The site posed a mixed chemical problem: a binder had to cover aromatic and aliphatic side chains, satisfy exposed backbone groups, and negotiate acidic and basic residues lying close together. The target was a YCII-related domain-containing protein from Aeromicrobium endophyticum, possibly a single domain of it, and the binder was a nanobody. All structures and effects described here came from prediction and may not reflect real binding.

Target sequence: MSLFMVQYAYSVGGEERQYVRPKHAGYLASLEESGALVLSGPYADGMGAVFLYRAVDREACESLVRADPFWQGGFVDEWSVREFLVGFGLPDETDRVVVPEGFVFEYPET

Starting nanobody: QVQLQESGGGLVQAGGSLRLSCAASGTLSGIDLMGWYRQAPGKEREFVATIDSSGITLYADSVKGRFTISRDNAKNTVYLQMNSLKPEDTAVYYCAVRKSSPGDIRKVTSYWGQGTQVTVSS

Modelled complex:
């Protein structure tokens, strides 16, 4: 098993994503439960998101990305998949993952 | 680099059916997603249905069970079969295709059709 950092840049506007957001959240929740998703969250500017996937290889990680309702709905203008090697600070259930004050996980900012 | 030709829109009574077609031409390598979106007057554009290069589909909840997206790879054409049409399906329907560039960082280029009107009378 390897870790892969995936990043999205969303299409401008974001209103089109609203119809798919519940499916996207449900998909991510299922992956978190299975251990395939280590963490995710939107950037503070609301224009992108980060996902840390656990997968056997790059091809398996890409399959997880392509099955994401946000990717399937055509709302992603740029995406990247890069193998990630943990040097420091592996996240767990604690607050070790640092986000800007007032930021909300898994959804566009308020 | 990609041209899209939509057809199949029109006027139909509620409960009727229409089949939309979108033929893609030009430089077609790298297309990894095709789909349909719609916009009614005074409303935001709405996701309807998509199909990727592997045949995986996604539908908006409002059309699931009534609409079917399909692709003919030999003709580079995507179809939307619309059954059990309702007045709320009235909109301009847009075909879109997307390409991802190769590599670790993938830029997506989107191409849009000009739209075809679907009007469902009650």
């Amino acid at each position: 098993m390897s870790l892969f950092m995936v990043q999205y840049a969303y299409s401008v506007g974001g209103e089109e994503r609203q119809y798919v957001r519940p499916k996207h959240a449900g998909y991510l929740a299922s992956l978190e439960e299975s251990g395939a998703l280590v963490l995710s969250g939107p950037y503070a500017d609301g224009m992108g998101a980060v996902f840390l996937y656990r997968a056997v290889d790059r091809e398996a990680c890409e399959s997880l990305v392509r099955a994401d309702p946000f990717w399937q709905g055509g709302f992603v203008d740029e995406w990247s998949v890069r193998e990630f090697l943990v040097g420091f600070g592996l996240p767990d259930e604690t607050d070790r993952v640092v986000v800007p004050e007032g930021f909300v996980f898994e959804y566009p900012e308020t | 680099q990609v041209q899209l030709q939509e057809s199949g829109g029109g006027l139909v009574q509620a409960g009727g059916s229409l089949r939309l077609s979108c033929a893609a031409s030009g430089t077609l390598s790298g297309i990894d997603l095709m789909g349909w979106y719609r916009q009614a007057p005074g409303k935001e554009r709405e996701f309807v249905a998509t199909i990727d290069s592997s045949g995986i589909t996604l539908y908006a909840d409002s059309v699931k069970g009534r609409f079917t997206i399909s692709r003919d790879n030999a003709k580079n054409t995507v179809y939307l079969q619309m059954n059990s049409l309702k007045p709320e399906d009235t909109a301009v329907y847009y075909c879109a295709v997307r390409k991802s560039s190769p590599g670790d960082i993938r830029k997506v280029t989107s191409y849009w059709g000009q739209g075809t009107q679907v009007t469902v009378s009650s």

Numbering was sequential along each chain rather than by an antibody scheme. Every swap was made in the binder, and contacts are described from binder residue to target residue. The starting design served as the first lead.

## Candidate 1

R98K altered a CDR3 arginine that hydrogen-bonded to the backbone of the target's Gly74 and Val76 and formed a salt bridge with Asp77. Following this swap, the complex showed improved predicted binding, and the candidate became the current lead. Lys98 kept only the Gly74 hydrogen bond and packing, so the contacts did not explain the gain.

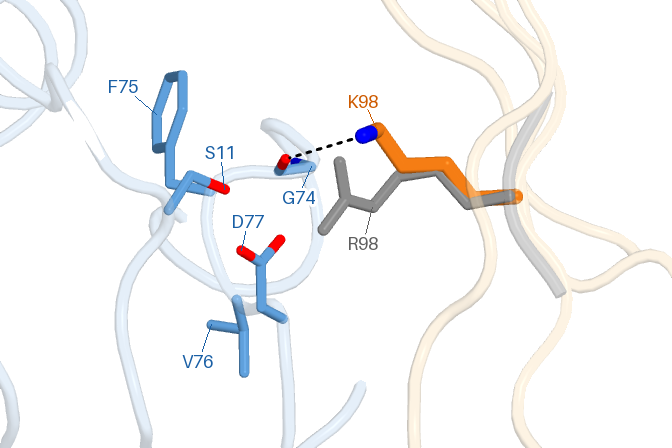
R98K beside target Gly74, Val76 and Asp77, with the old side chain gray, the new one orange and target residues blue. Each close-up shows one of several predicted models, with close polar atoms joined by dashes; the text goes by what most predictions agree on, which may be fewer bonds.

## Candidate 2

L33F, D52N, I56A and R106S changed the binder's Leu33, Asp52 and Ile56, all resting on the target's Gln72, and Arg106, which paired with Glu62. On the model's reading, this was a large loss for binding. Phe33 shifted to Trp71 and Gly74, Asn52 and Ala56 scarcely reached Gln72, and Ser106 lacked the salt bridge. Uncovering Gln72 and losing Asp52's hydrogen bond to it probably contributed.

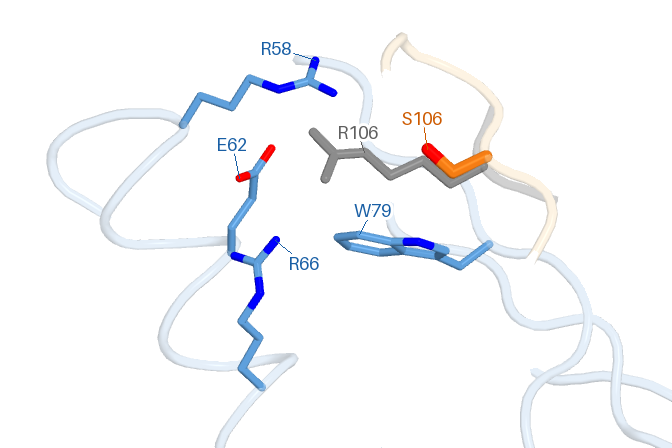
R106S with target Arg58, Glu62, Arg66 and Trp79.

## Candidate 3

I56R, D104R, R106N and V108M came together. Ile56 had touched the target's Gln72, Asp104 Arg58, Val81 and Arg82, and Val108 Val76 and Asp77; Arg106 had paired with Glu62 but lay near Arg58 and Arg66. With these swaps, the complex was expected to form more readily, and all were carried forward.

Arg56 added packing on Ala67, while Arg104 only grazed Ser80. Asn106 made an extra hydrogen bond to the Trp79 backbone, Met108 reached Trp71 and Trp79, and Lys98 engaged Val76 and Asp77. Less charge repulsion at 106 and fuller tryptophan coverage plausibly helped, though no swap was isolated.

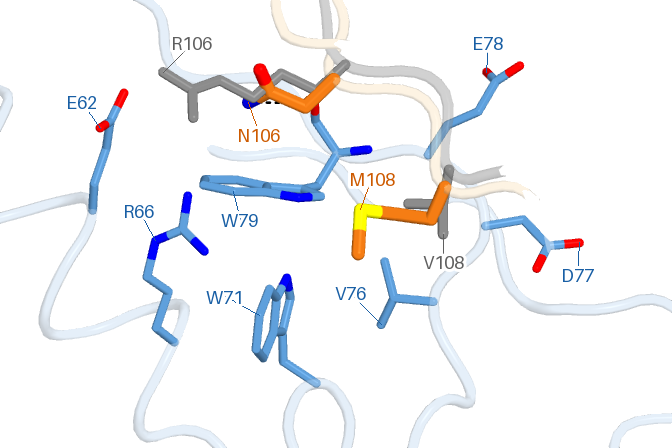
R106N and V108M with target Glu62, Arg66, Trp71, Asp77 and Trp79.

## Candidate 4

D52R and I105S replaced the binder's hydrogen-bonding partner for Gln72 and its packing on Glu78. Following them, predicted binding was severely impaired. Arg52 turned to Trp71, Ser105 left Glu78, and the binder's Asp32 lost Arg66 and Trp71. The long arginine may have displaced neighbouring CDR1.

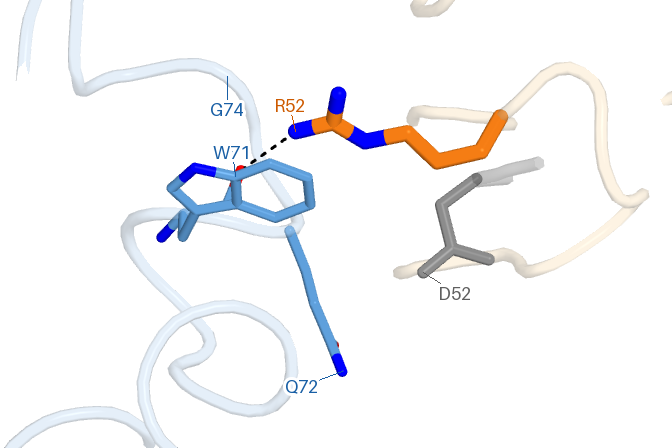
D52R with target Trp71, Gln72 and Gly74.

## Candidate 5

N106R and M108I changed the CDR3 residues holding the target's Trp79, with Met108 also touching Trp71. In the prediction, the pair was a major loss for binding. Arg106 recovered the Glu62 salt bridge but sat near the like-charged Arg66. Ile108 missed Trp71, and Lys98 released Val76 and Asp77. The recovered bridge apparently could not offset these costs.

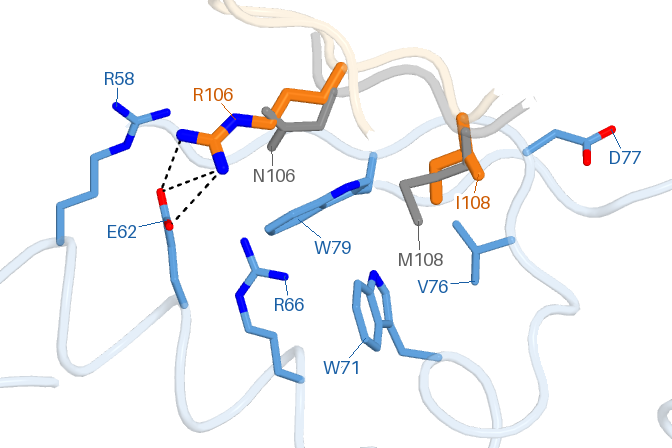
M108I and N106R with target Glu62, Arg66, Trp71 and Trp79.

## Candidate 6

Y59S and I105P replaced Tyr59, marginally in contact with the target's Lys23, and Ile105, which lay against Glu78. The resulting complex was predicted to form less readily. Ser59 stayed peripheral, Pro105 made no stable contact, Met108 lost packing on Asp77 and Trp79, and Asp32 lost its salt bridge. Proline's constrained backbone may have distorted CDR3.

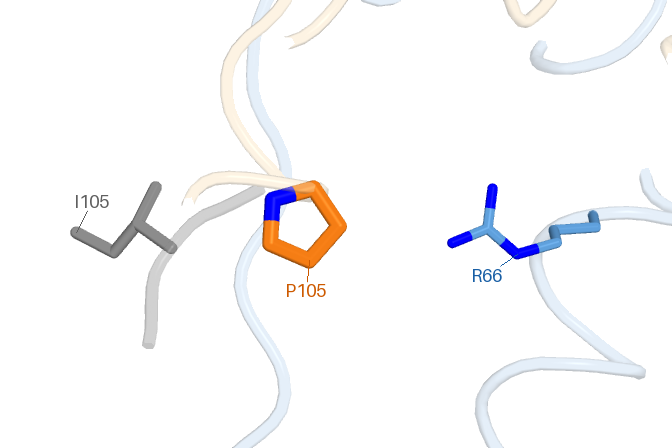
I105P near target Arg66, with the old binder laid onto the new pose.

## Candidate 7

L58Q altered a CDR2 leucine packed against the target's Lys23, Pro69 and Gln72. Following this single swap, modelled binding was impaired. Gln58 hydrogen-bonded to the Pro69 backbone but no longer packed on Lys23. The patch seemed to prefer nonpolar contact, perhaps because burying an amide costs its hydration.

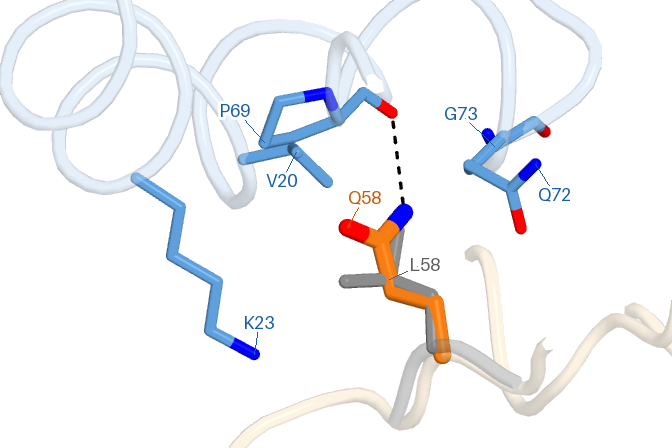
L58Q with target Lys23, Pro69 and Gln72.

## Candidate 8

T50A and R104H replaced Thr50, which hydrogen-bonded to the target's Gln72 backbone and touched Gly73, and Arg104, which grazed Ser80. As modelled, this was a large loss for binding. Ala50 lost both interactions, whereas His104 remained marginal. The missing hydroxyl was the likelier cause, although it was not tested separately.

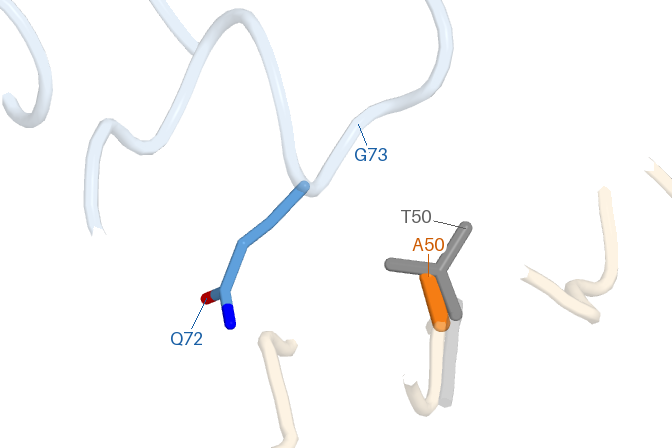
T50A with target Gln72 and Gly73.

## Candidate 9

D32I and M108N changed Asp32, which paired with the target's Arg66 and touched Trp71, and Met108, which spanned Trp71 and Trp79. With both swaps, the complex was expected to form less readily. Ile32 kept Trp71 but could not form a salt bridge. Asn108 hydrogen-bonded to the Val76 backbone as Lys98 let go, and left both tryptophans. Ion pairing and aromatic packing probably both suffered.

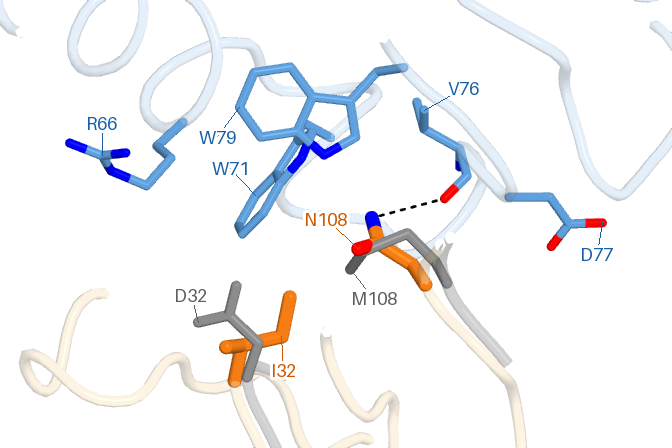
M108N and D32I with target Arg66, Trp71, Val76 and Trp79.

## Candidate 10

D32M, L58F, Y59F and R104Q altered the binder's partner for Arg66, the leucine over Pro69, and the peripheral Tyr59 and Arg104. Following these swaps, computed binding was weaker. Met32 packed on Trp71 and Trp79, and Phe58 extended to Val20 and Gly73, but the salt bridges to the target's Arg66 and Glu16 vanished. Extra hydrophobic contact apparently did not compensate.

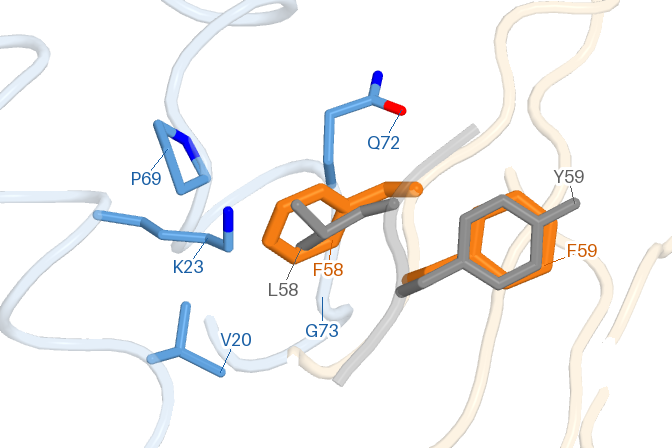
L58F and Y59F with target Val20, Lys23, Pro69, Gln72 and Gly73.

## Candidate 11

D32N, T50N, R56S and S110R changed residues that had contacted the target's Arg66, Gln72, Ala67 and, faintly, Asp77, respectively. The model counted this as a loss for binding. Asn50 bonded to the Gln72 and Gly73 backbone, and Arg110 to Glu16 and Gly74. However, Asn32 lost Arg66, Ser56 withdrew, and CDR3 lost packing on Asp77 and Glu78, which together may have outweighed the new bonds.

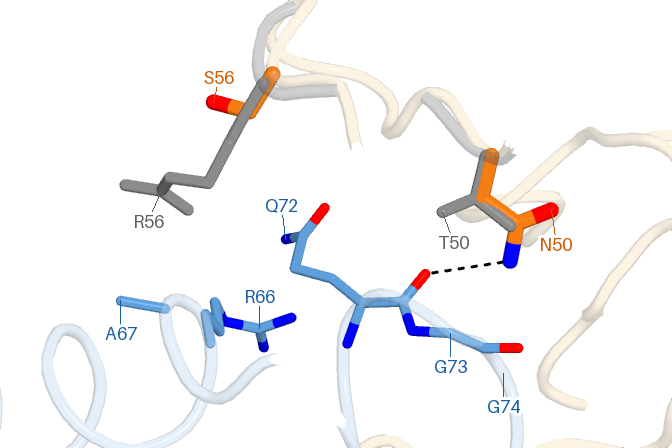
T50N and R56S with target Ala67, Gln72 and Gly73.

## Candidate 12

T57L altered a CDR2 residue at the fringe of the target's Gln72. The complex was predicted to form about as readily, and the current lead was retained. Leu57 was equally peripheral, suggesting that this side chain contributed little.

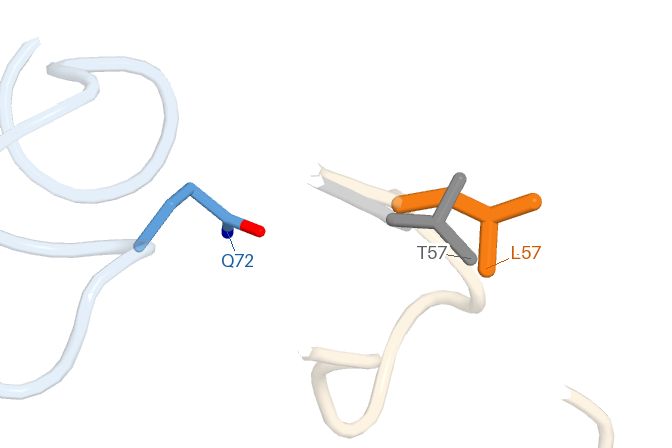
T57L with target Gln72.

## Candidate 13

D32E and R56N replaced Asp32, in contact with the target's Arg66 and Trp71, and Arg56, which rested on Ala67 and Gln72. Following them, predicted binding improved, and this candidate became the current lead. Glu32 kept the same partners, while Asn56 hardly touched Gln72. Glutamate's reach might have eased the salt bridge, or removing Arg56 might have helped near a basic surface; the contacts did not settle which.

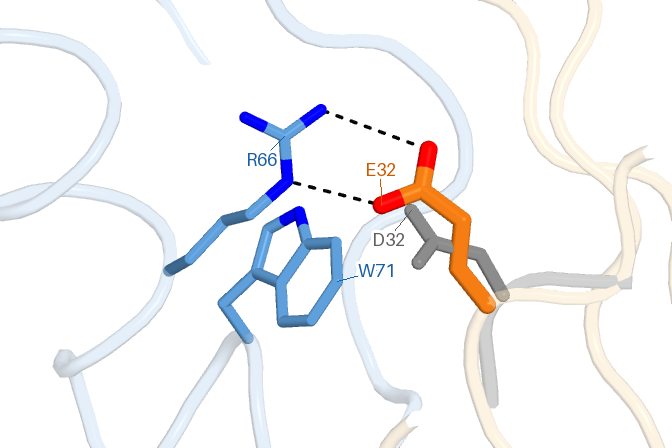
D32E with target Arg66 and Trp71.

## Candidate 14

E32D and M108I changed the binder's partner for Arg66 and the methionine spanning Trp71 and Trp79. By the model's account, they were a loss for binding. Asp32 missed Arg66 this time, Ile108 missed Trp71, and Lys98 again released Val76 and Asp77. Longer side chains seemed to hold these contacts more reliably.

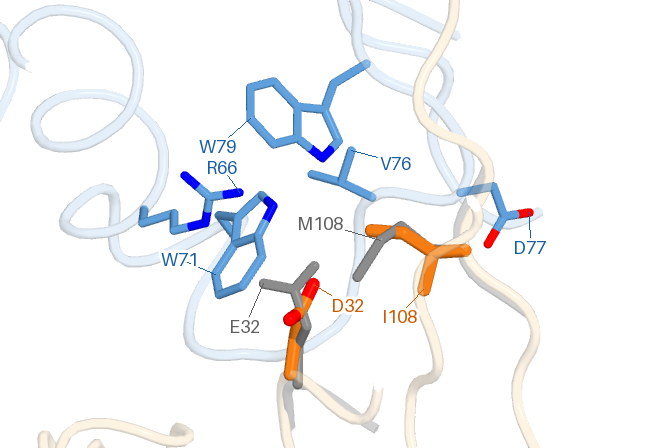
M108I and E32D with target Arg66, Trp71, Asp77 and Trp79.

## Candidate 15

N56I, R104Y, N106R and M108I replaced the peripheral Asn56 and Arg104, together with Asn106 and Met108 on the target's Trp79. The complex was expected to form far less readily. Ile56 regained Gln72 and Tyr104 stayed marginal. Arg106 paired with Glu62 but approached Arg58 and Arg66, while Ile108 lacked Trp71 and Lys98 lost Val76 and Asp77. The resemblance to candidate 5 implicated the shared swaps.

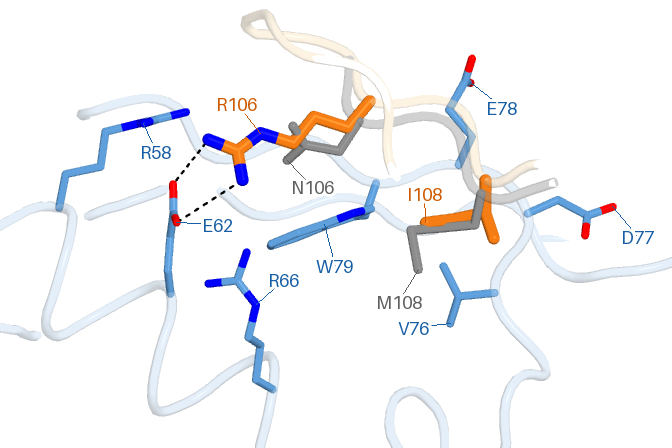
N106R and M108I with target Arg58, Glu62, Arg66, Asp77 and Trp79.

## Candidate 16

M34R, S54V, N56I and N106R changed Met34 and Ser54, which had no stable target contact, Asn56 at the edge of Gln72, and Asn106 on Trp79. Following these swaps, modelled binding was impaired. Ile56 packed on Gln72, and Arg106 again sat between Glu62 and Arg66. Framework contacts with the target's Glu16 and Tyr19 weakened. Repulsion was plausible, but Arg34, at a typically buried position, may also have disturbed the fold.

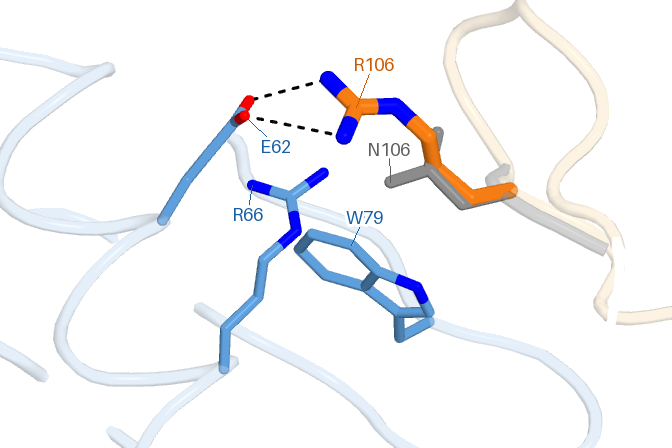
N106R with target Glu62, Arg66 and Trp79.

## Candidate 17

L33N and Y59W replaced Leu33, packed on the target's Gln72, and Tyr59, which skirted Lys23. In the prediction, this was a loss for binding. Asn33 touched Trp71 and bonded to the Gln72 backbone, while Trp59 stayed peripheral. The binder's Asp52 lost Gln72 altogether, suggesting that Leu33 had helped to organize that contact.

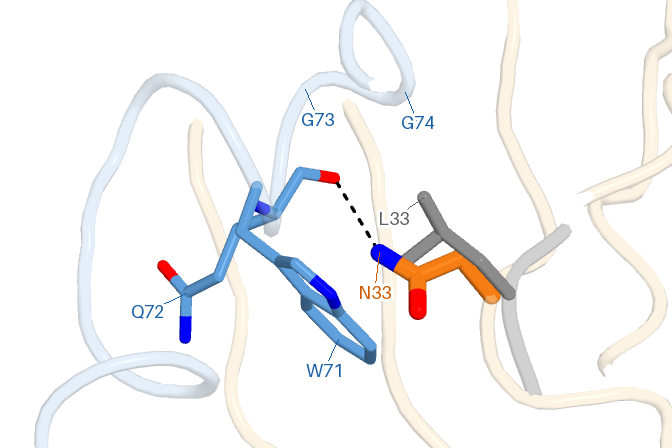
L33N with target Trp71, Gln72, Gly73 and Gly74.

## Candidate 18

R104E and M108I altered the arginine grazing the target's Ser80 and the methionine on Trp71, Asp77 and Trp79. The complex was predicted to form less readily. Glu104 remained marginal. As in every Ile108 candidate, position 108 lost Trp71 and Lys98 lost Val76 and Asp77, pointing to the shorter, branched side chain as the likely cause.

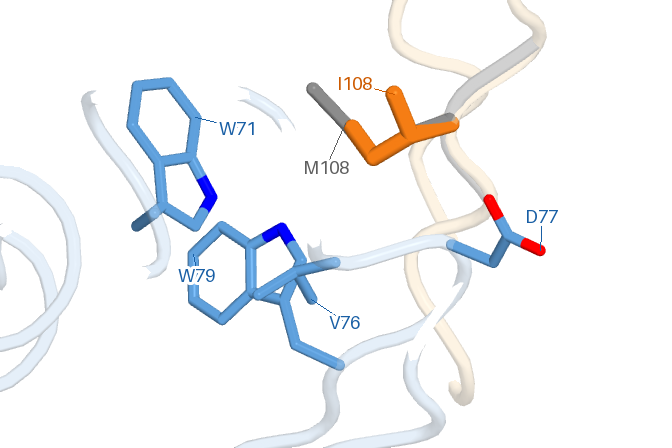
M108I with target Trp71, Val76, Asp77 and Trp79.

## Candidate 19

T50Q, N56H, Y59E and I105H changed Thr50 on the target's Gln72 and Gly73, the peripheral Asn56 and Tyr59, and Ile105 on Glu78. Following them, predicted binding was severely impaired. The model could not place the binder reliably, so no contacts could be interpreted and no single swap blamed.

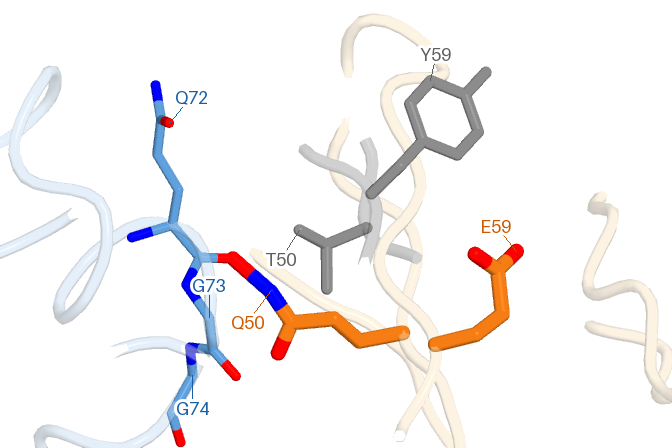
T50Q and Y59E with target Gln72, Gly73 and Gly74.

## Final design and site preferences

Candidate 13 was the best overall, with a confidently modelled interface and far better predicted binding than the start. It carried D32E, I56N, R98K, D104R, R106N and V108M.

Final nanobody: QVQLQESGGGLVQAGGSLRLSCAASGTLSGIELMGWYRQAPGKEREFVATIDSSGNTLYADSVKGRFTISRDNAKNTVYLQMNSLKPEDTAVYYCAVKKSSPGRINKMTSYWGQGTQVTVSS

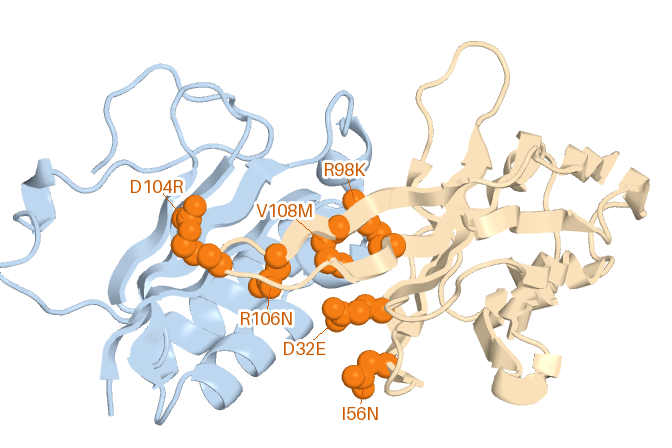
The final complex, with the target pale blue, the binder pale orange and side chains that differ from the start as orange spheres.

The predictions favored a binder that surrounded the target's Gln72 and Gly73 with nonpolar Leu33 and Leu58 and compact hydrogen-bonding Thr50 and Asp52. They also favored an acid at 32, preferably glutamate, facing Arg66. In CDR3, the preferred arrangement placed Lys98 at Gly74, Val76 and Asp77, aliphatic Ile105 on Glu78, neutral Asn106 along the Trp79 backbone, and long, flexible Met108 across Trp71 and Trp79. The binder's framework residues Tyr37, Arg45, Glu46, Phe47 and Asp61 completed the interface but were never varied, while positions 56, 57, 59 and 104 ended with little contact.

Most swaps were tested in groups, so individual preferences remained inferences. On that basis, the predictions argued against neutralizing position 32, placing arginine at 52 or 106, shortening 108, removing the hydroxyl at 50, putting proline at 105, or trading the leucines at 33 and 58 for polar side chains.